The target was a RidA family protein from the Bacteroidota/Chlorobiota group. Its site consisted of a β-strand near the N-terminus, whose backbone was available for pairing, together with nearby loops and the end of an adjacent helix.

Target sequence: MSKRINITTGSPWEDKVGYSRAVQVGNIIEVSGTTATDKEGNIVGVNDLYLQTKTIIETVKNVLEDMGSSLKHVVRTRIYTTDISRWEEIGKAHGEFFSTIKPATAMVEISRLVNPDMLVEIEFTAITE

Starting sequence of the 63-residue minibinder: QDDDERVFLRLIFFDDGRHFIVKEEEQKDGSLVVLGVVLRMTSGEDMSFPTLEEAKAAAERLR

Here is the predicted structure of the unmutated complex.
Amino acid sequence: MSKRINITTGSPWEDKVGYSRAVQVGNIIEVSGTTATDKEGNIVGVNDLYLQTKTIIETVKNVLEDMGSSLKHVVRTRIYTTDISRWEEIGKAHGEFFSTIKPATAMVEISRLVNPDMLVEIEFTAITE
Amino acid sequence: QDDDERVFLRLIFFDDGRHFIVKEEEQKDGSLVVLGVVLRMTSGEDMSFPTLEEAKAAAERLR
Repeated sequence: MSKRINITTGSPWEDKVGYSRAVQVGNIIEVSGTTATDKEGNIVGVNDLYLQTKTIIETVKNVLEDMGSSLKHVVRTRIYTTDISRWEEIGKAHGEFFSTIKPATAMVEISRLVNPDMLVEIEFTAITE
Repeated sequence: QDDDERVFLRLIFFDDGRHFIVKEEEQKDGSLVVLGVVLRMTSGEDMSFPTLEEAKAAAERLR
């Protein structure tokens, strides 16, 4: 049977809601939707979609590295933004990390995230060798 | 549920930018057994320990 590995960070919401930072089964890694939130729960880059996107990808890069993986294994990003008209700001930050990796990507507008200062949330799938 | 291959990686962050990666295995009775601990330095270097107690002692010495 495939071993299941759950990544936890000690956030009280992980236990209350029942979610993990990431889950790995075999060579497939699913990273939970990530927002630009620092360790204290503050939004990084208020009103700054580029910085929020960059912060999200840097956070996930570190999570993947802690799991023995890296961004090079990312095969999918799904981008949820509250303002699709600003897609170029998101695209610039995403491109700075993924220009050679080129994951399968979707970007769509949503009505809200849990905090109105969160302008973007991204989920990632990685496949290791 | 009867499978004891459920594994957790628990990240414990220090204020100085280092963190532990604690590998735990869930037992049939729901308890967790630590399989090992990595101390990841800000340089990206890793140190491995068999227990959290030993990892904490080493982290304090290296502060």

All structures here were predicted, and every binding outcome was inferred from them without measurement.

In the starting model, the binder's first strand paired with the target's, as binder Val7, Leu9 and Leu11 made backbone hydrogen bonds along target Arg4, Asn6 and Thr8. From the second and third strands, binder His19, Ile21 and Arg40 converged on Asp66 of the target helix.

The first candidate carried Leu9Tyr, replacing a first-strand leucine that lay against target Ile5 and Ile7. With this mutation, the binder was predicted to bind worse than the starting design, which was kept. No reliable pose emerged, but a rigid ring with a polar tip was plausibly a poor match for those aliphatic side chains.

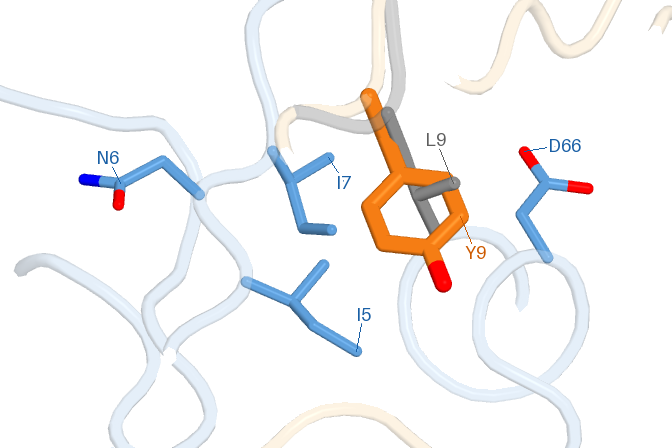
Leu9Tyr laid onto the earlier design's pose near target Ile5, Asn6, Ile7 and Asp66, with the old side chain gray, the new one orange and target residues blue. Each close-up shows one of several predicted models, with close polar atoms joined by dashes; some don't hold up in repeat predictions, and the text doesn't count them.

Leu9Phe offered the same target isoleucines a ring without the hydroxyl. Relative to the starting design, it seemed to disfavor complex formation and was dropped. The pose was again uncertain, although the shared result pointed to ring size or shape more than polarity.

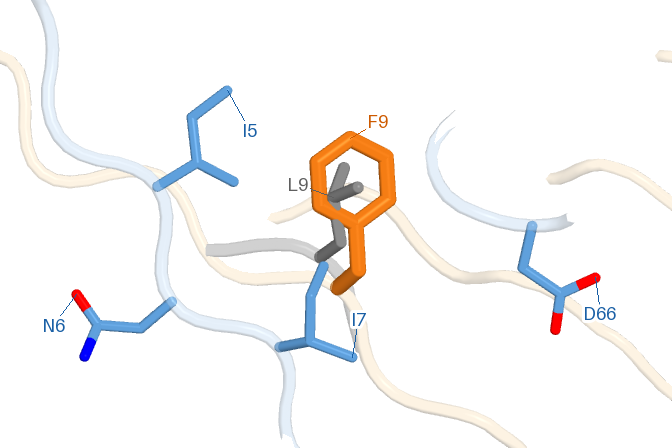
Leu9Phe beside target Ile5, Asn6, Ile7 and Asp66.

On the second strand, His19Lys replaced a histidine that rested against target Asp66 and hydrogen-bonded to it. This candidate ranked below the starting design for predicted binding, so histidine stayed. The complex could not be modelled with confidence. Lysine complements a carboxylate in charge, but its flexible chain may have lacked the fit of the imidazole.

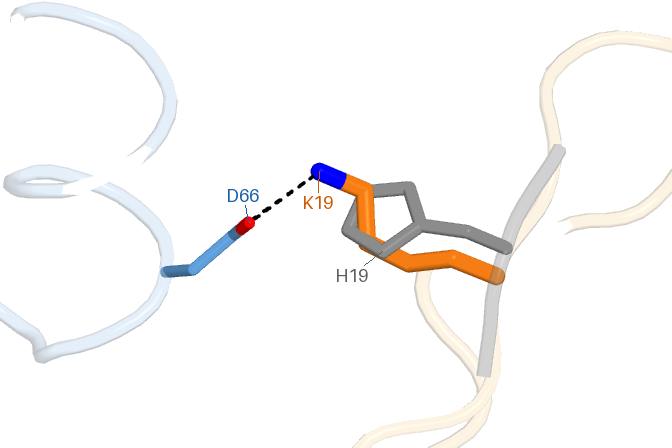
His19Lys beside target Asp66.

Arg6His/Val7Ile changed neighbors on the first strand, where the arginine grazed target Arg4 and the valine lay against target Ile5. Together the mutations improved the predicted affinity, giving a new best design so far. Binder His6 met target Arg4 and hydrogen-bonded to target Asn6, while the new isoleucine kept the valine's contacts. Backbone pairing also extended to binder Glu5, opposite target Ser2 and Arg4, and binder Phe13 reached target Thr9. Relief of repulsion between arginines and fuller nonpolar packing were both plausible, but the contributions could not be separated.

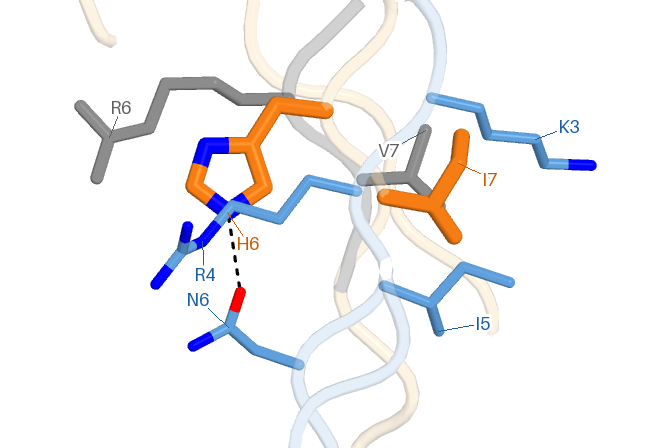
Arg6His/Val7Ile along target Lys3, Arg4, Ile5 and Asn6.

Val38Arg altered a third-strand position that had no consistent contact with the target. Given this mutation, the model expected improved binding, and it was carried forward. The arginine hydrogen-bonded to the backbone of target Asp66, probably spanning a gap too wide for valine. The gain came even though binder Leu11 lost touch with that aspartate and binder Arg40 lost its bond to the backbone of target Glu65.

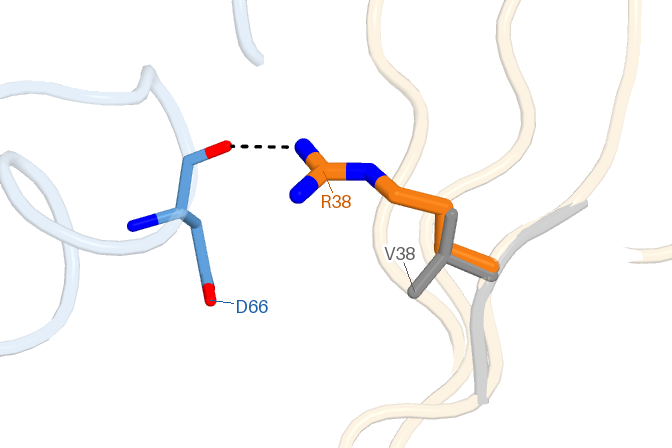
Val38Arg beside target Asp66.

Leu11Gln put an amide where a first-strand leucine lay against target Ile7, Thr8 and Thr9. With this change, the binder was predicted to bind about as well as the best design so far, which was retained. Glutamine kept the backbone pairing and hydrogen-bonded to target Asp66, but no longer packed against target Thr8. The polar gain may simply have offset the lost packing.

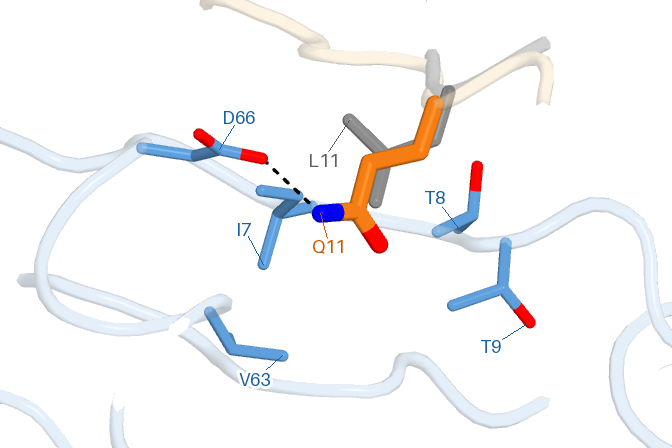
Leu11Gln among target Ile7, Thr8, Thr9, Val63 and Asp66.

Next door, Arg10His replaced an arginine that only brushed target Thr8. Relative to the best design so far, it appeared to disfavor the modelled complex and was set aside. Yet the histidine hydrogen-bonded to that threonine, and the backbone of binder Asp15 gained a bond to target Lys39. The contacts did not explain the decline.

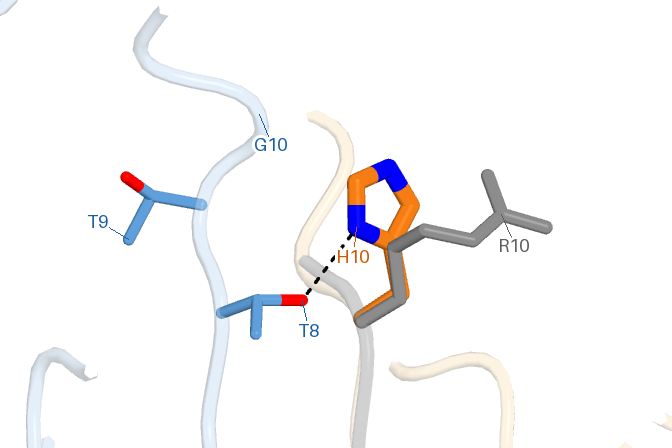
Arg10His near target Thr8, Thr9 and Gly10.

Asp3Met/Glu5His removed acidic side chains near the binder's N-terminus. The loop aspartate had skimmed target Met1 and Ser2, while the strand glutamate lay against target Lys3. The candidate ranked about level with the best design so far for predicted binding and was not adopted. The methionine remained peripheral, the histidine kept the backbone pairing while leaning on target Met1, and binder Arg40 regained its bond to the backbone of target Glu65. Side-chain identity seemed to matter little at this end.

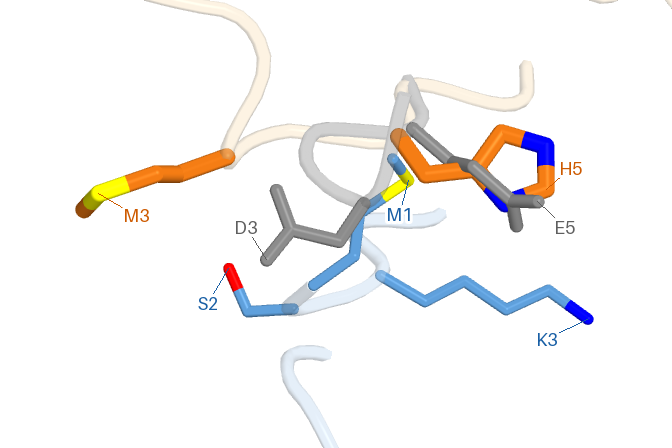
Asp3Met/Glu5His near target Met1, Ser2 and Lys3.

His19Thr exchanged the histidine bonded to target Asp66 for a short, β-branched residue. Introduced into the binder, it severely compromised the predicted affinity and was discarded. As with lysine, no dependable pose was found, suggesting that hydrogen-bonding ability was insufficient without histidine's reach and shape.

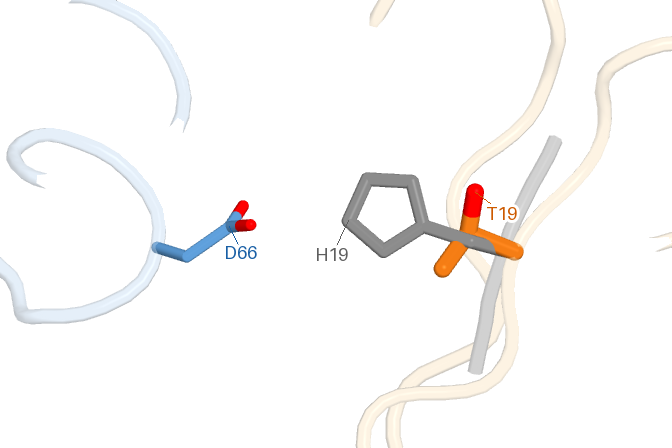
His19Thr beside target Asp66.

Arg10Tyr placed a phenol where the arginine lightly touched target Thr8. The model expected diminished binding, and arginine was kept. The tyrosine settled against target Gly10, which offered no evident reason for a loss. Since histidine had also fared worse, arginine's charge or flexibility may have mattered beyond its direct contacts.

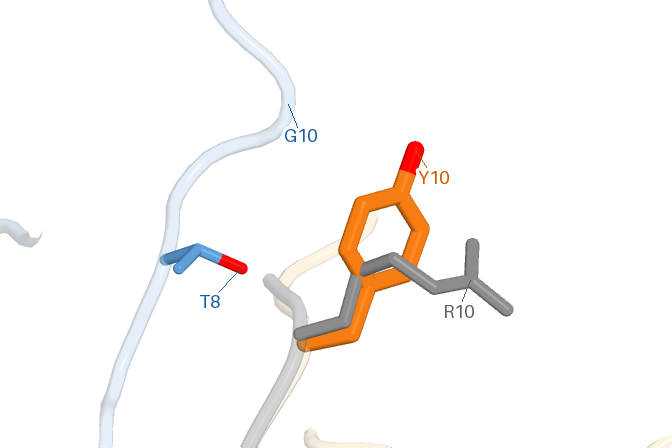
Arg10Tyr near target Thr8 and Gly10.

Leu11His returned to the leucine covering target Ile7, Thr8 and Thr9. With histidine there, the binder was predicted to bind far worse, so leucine remained. The new residue preserved the strand pairing and added hydrogen bonds to target Asp66 and the backbone of target Thr8, while losing its packing against that threonine. Glutamine had made a similar trade without harm, so the cost perhaps lay in accommodating a rigid polar ring.

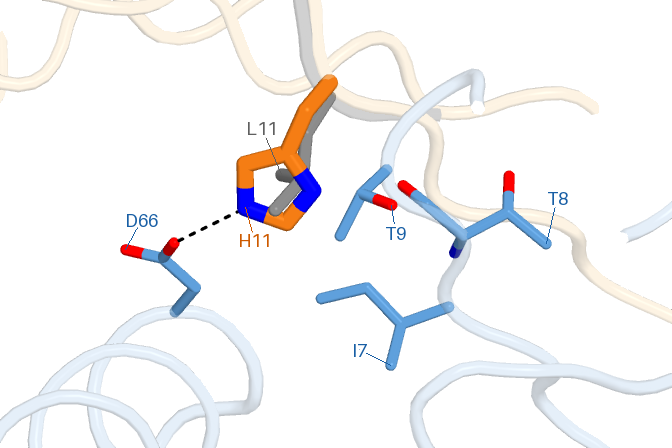
Leu11His among target Ile7, Thr8, Thr9 and Asp66.

Arg38Tyr replaced the arginine that reached the backbone of target Asp66. Compared with the best design so far, this candidate ranked far lower for predicted binding and was dropped. Like the original valine, tyrosine made no lasting contact with the target, supporting the idea that the position called for a long, flexible hydrogen-bond donor.

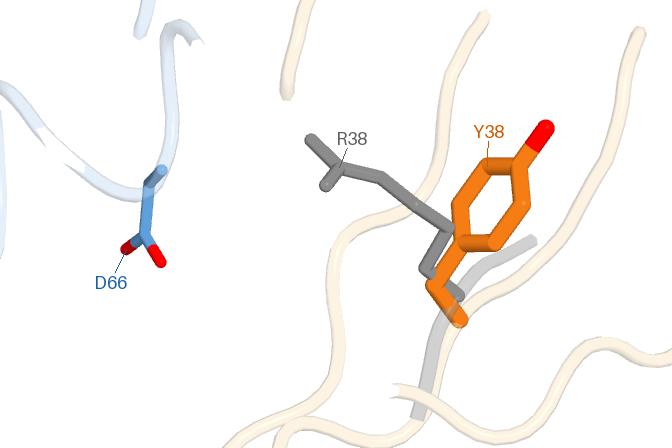
Arg38Tyr near target Asp66.

His6Leu substituted a nonpolar side chain for the histidine that lay against target Arg4 and bonded to target Asn6. The computed affinity was compromised, and histidine was retained. Leucine preserved the packing but could not make the hydrogen bond, which suggested that this polar contact was useful in itself.

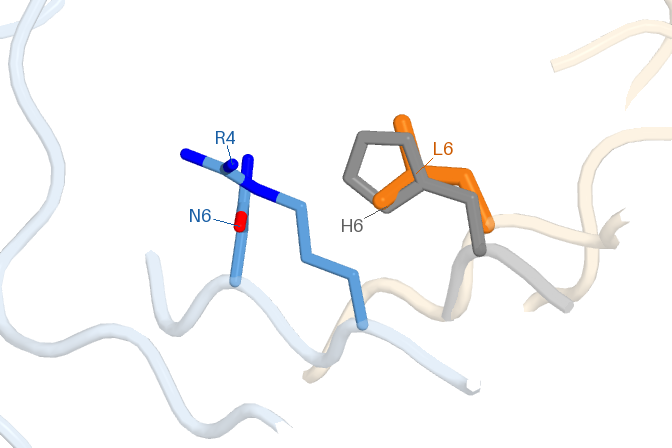
His6Leu beside target Arg4 and Asn6.

Phe8Trp enlarged a first-strand ring that rested on target Asn6. Given this mutation, binding was expected to improve, and the candidate became the best design so far. The indole covered both Asn6 and Thr8 of the target, and binder Asp4 gained a hydrogen bond to the backbone of target Ser2. Broader coverage of the paired strand was the likely benefit.

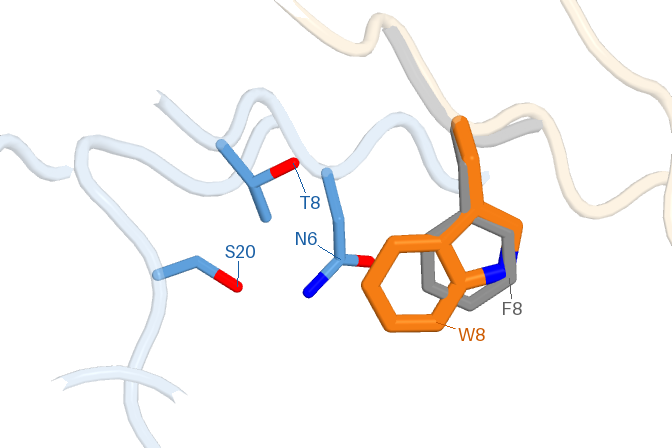
Phe8Trp near target Asn6, Thr8 and Ser20.

On the fourth strand, Asp46Tyr changed a residue with no persistent target contact. Relative to the best design so far, it seemed to favor complex formation and was adopted. The tyrosine lay against target Asp66 and hydrogen-bonded to its side chain, as well as to the backbone of target Glu65 and Asp66. Binder Arg40 gained packing and hydrogen bonds with target Asn62, while binder Asp4 lost its recent bond. Tyrosine probably supplied the reach to engage the helix, and removing a negative charge near an acidic patch may also have helped.

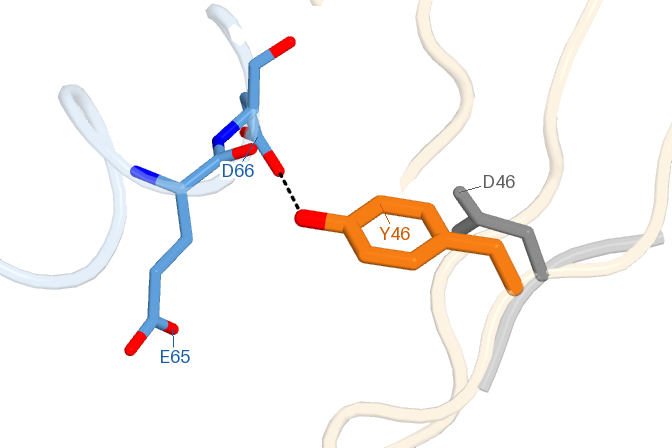
Asp46Tyr beside target Glu65 and Asp66.

Asp3Trp put a large ring in the binder's N-terminal loop, where the aspartate now rested on target Met1. It ranked about equal to the best design so far for predicted binding and was not kept. Tryptophan contacted target Ser2, Arg4 and Val25, and binder Asp4 formed hydrogen bonds with that serine. The cost of ordering a flexible end may have cancelled these additions.

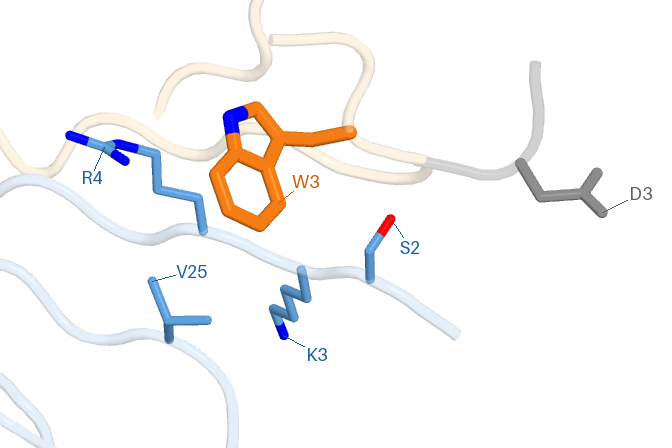
Asp3Trp near target Ser2, Lys3, Arg4 and Val25, with the old binder laid onto the new pose.

Leu9Phe was then tried in the current background, where the leucine touched target Met67 as well as target Ile5 and Ile7. The mutation again weakened the predicted affinity, and leucine stayed. This time a pose was obtained, in which phenylalanine kept the backbone pairing and the isoleucine contacts but lost the methionine. A flat ring apparently fitted this surface less well than a branched chain.

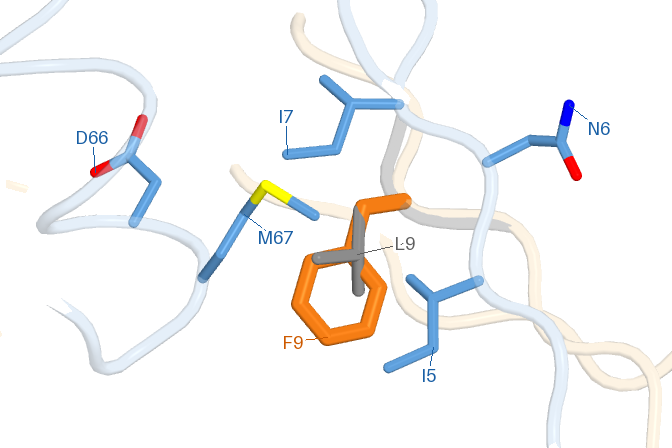
Leu9Phe among target Ile5, Asn6, Ile7, Asp66 and Met67.

Asp3Leu made the loop residue against target Met1 aliphatic. The model expected essentially unaltered binding, and the aspartate was left in place. Leucine only skirted target Met1 and Ser2, and binder Arg40 lost its packing against target Glu65. The result was consistent with a tolerant position at the rim of the site.

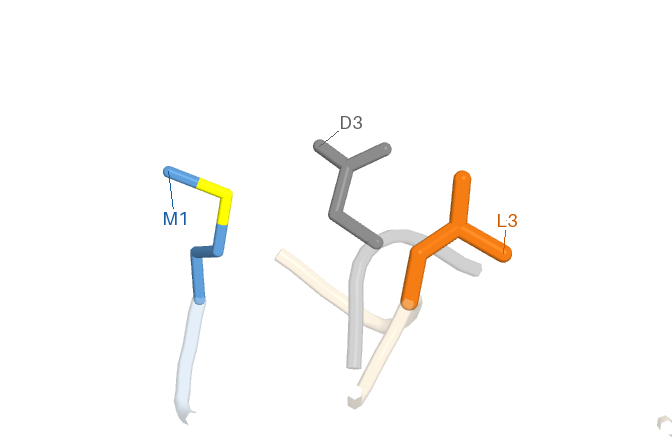
Asp3Leu beside target Met1.

Ile7Tyr/Leu9Thr changed the binder's isoleucine against target Ile5 together with its leucine against target Ile5, Ile7 and Met67. With both mutations, the binder was predicted to bind far worse, and neither was kept. Backbone pairing survived, the tyrosine added contact with target Lys3, and the backbone of binder Phe14 bonded to target Lys39. However, the threonine packed only against target Ile7, and binder Leu11 lost its packing against target Thr8. Erosion of the hydrophobic cluster was a likely cause, though neither mutation could be blamed alone.

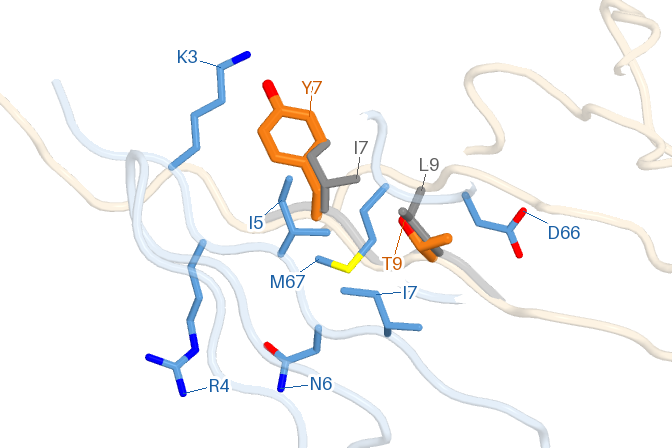
Ile7Tyr/Leu9Thr along target Lys3 to Ile7 and near target Asp66 and Met67.

The best design overall carried Arg6His/Val7Ile/Phe8Trp/Val38Arg/Asp46Tyr. It ranked far above the starting design for predicted binding, and its interface was modelled with confidence.

Final sequence: QDDDEHIWLRLIFFDDGRHFIVKEEEQKDGSLVVLGVRLRMTSGEYMSFPTLEEAKAAAERLR

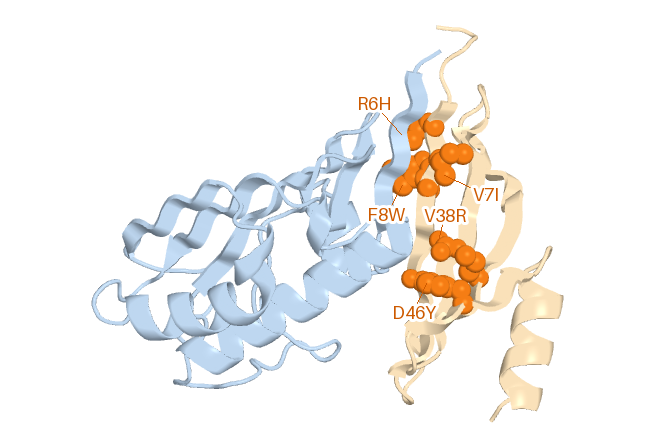
The whole final complex, with the target pale blue, the binder pale orange and side chains that differ from the start as orange spheres.

Taken together, the predictions favored a binder whose first strand paired with the target from Ser2 to Thr8. On one face of that strand, aliphatic residues at binder positions 7, 9 and 11 covered target Ile5, Ile7 and Met67, with leucine preferred at 9 and glutamine tolerated at 11. On the other, the preference was for a hydrogen-bonding histidine at 6, a broad tryptophan at 8 and arginine at 10. The target helix around Asp66 was best met by binder His19 and Ile21 and by long hydrogen-bond donors, binder Arg38, Arg40 and Tyr46, with Arg40 forming salt bridges to target Glu65 and Asp66.

The predictions argued against aromatic rings at binder positions 9, 10, 11 and 38, and against giving up histidine at 6 or 19, while position 3 accepted varied side chains without benefit. They favored added hydrogen bonds chiefly where the side chain's shape and reach also appeared to suit the site.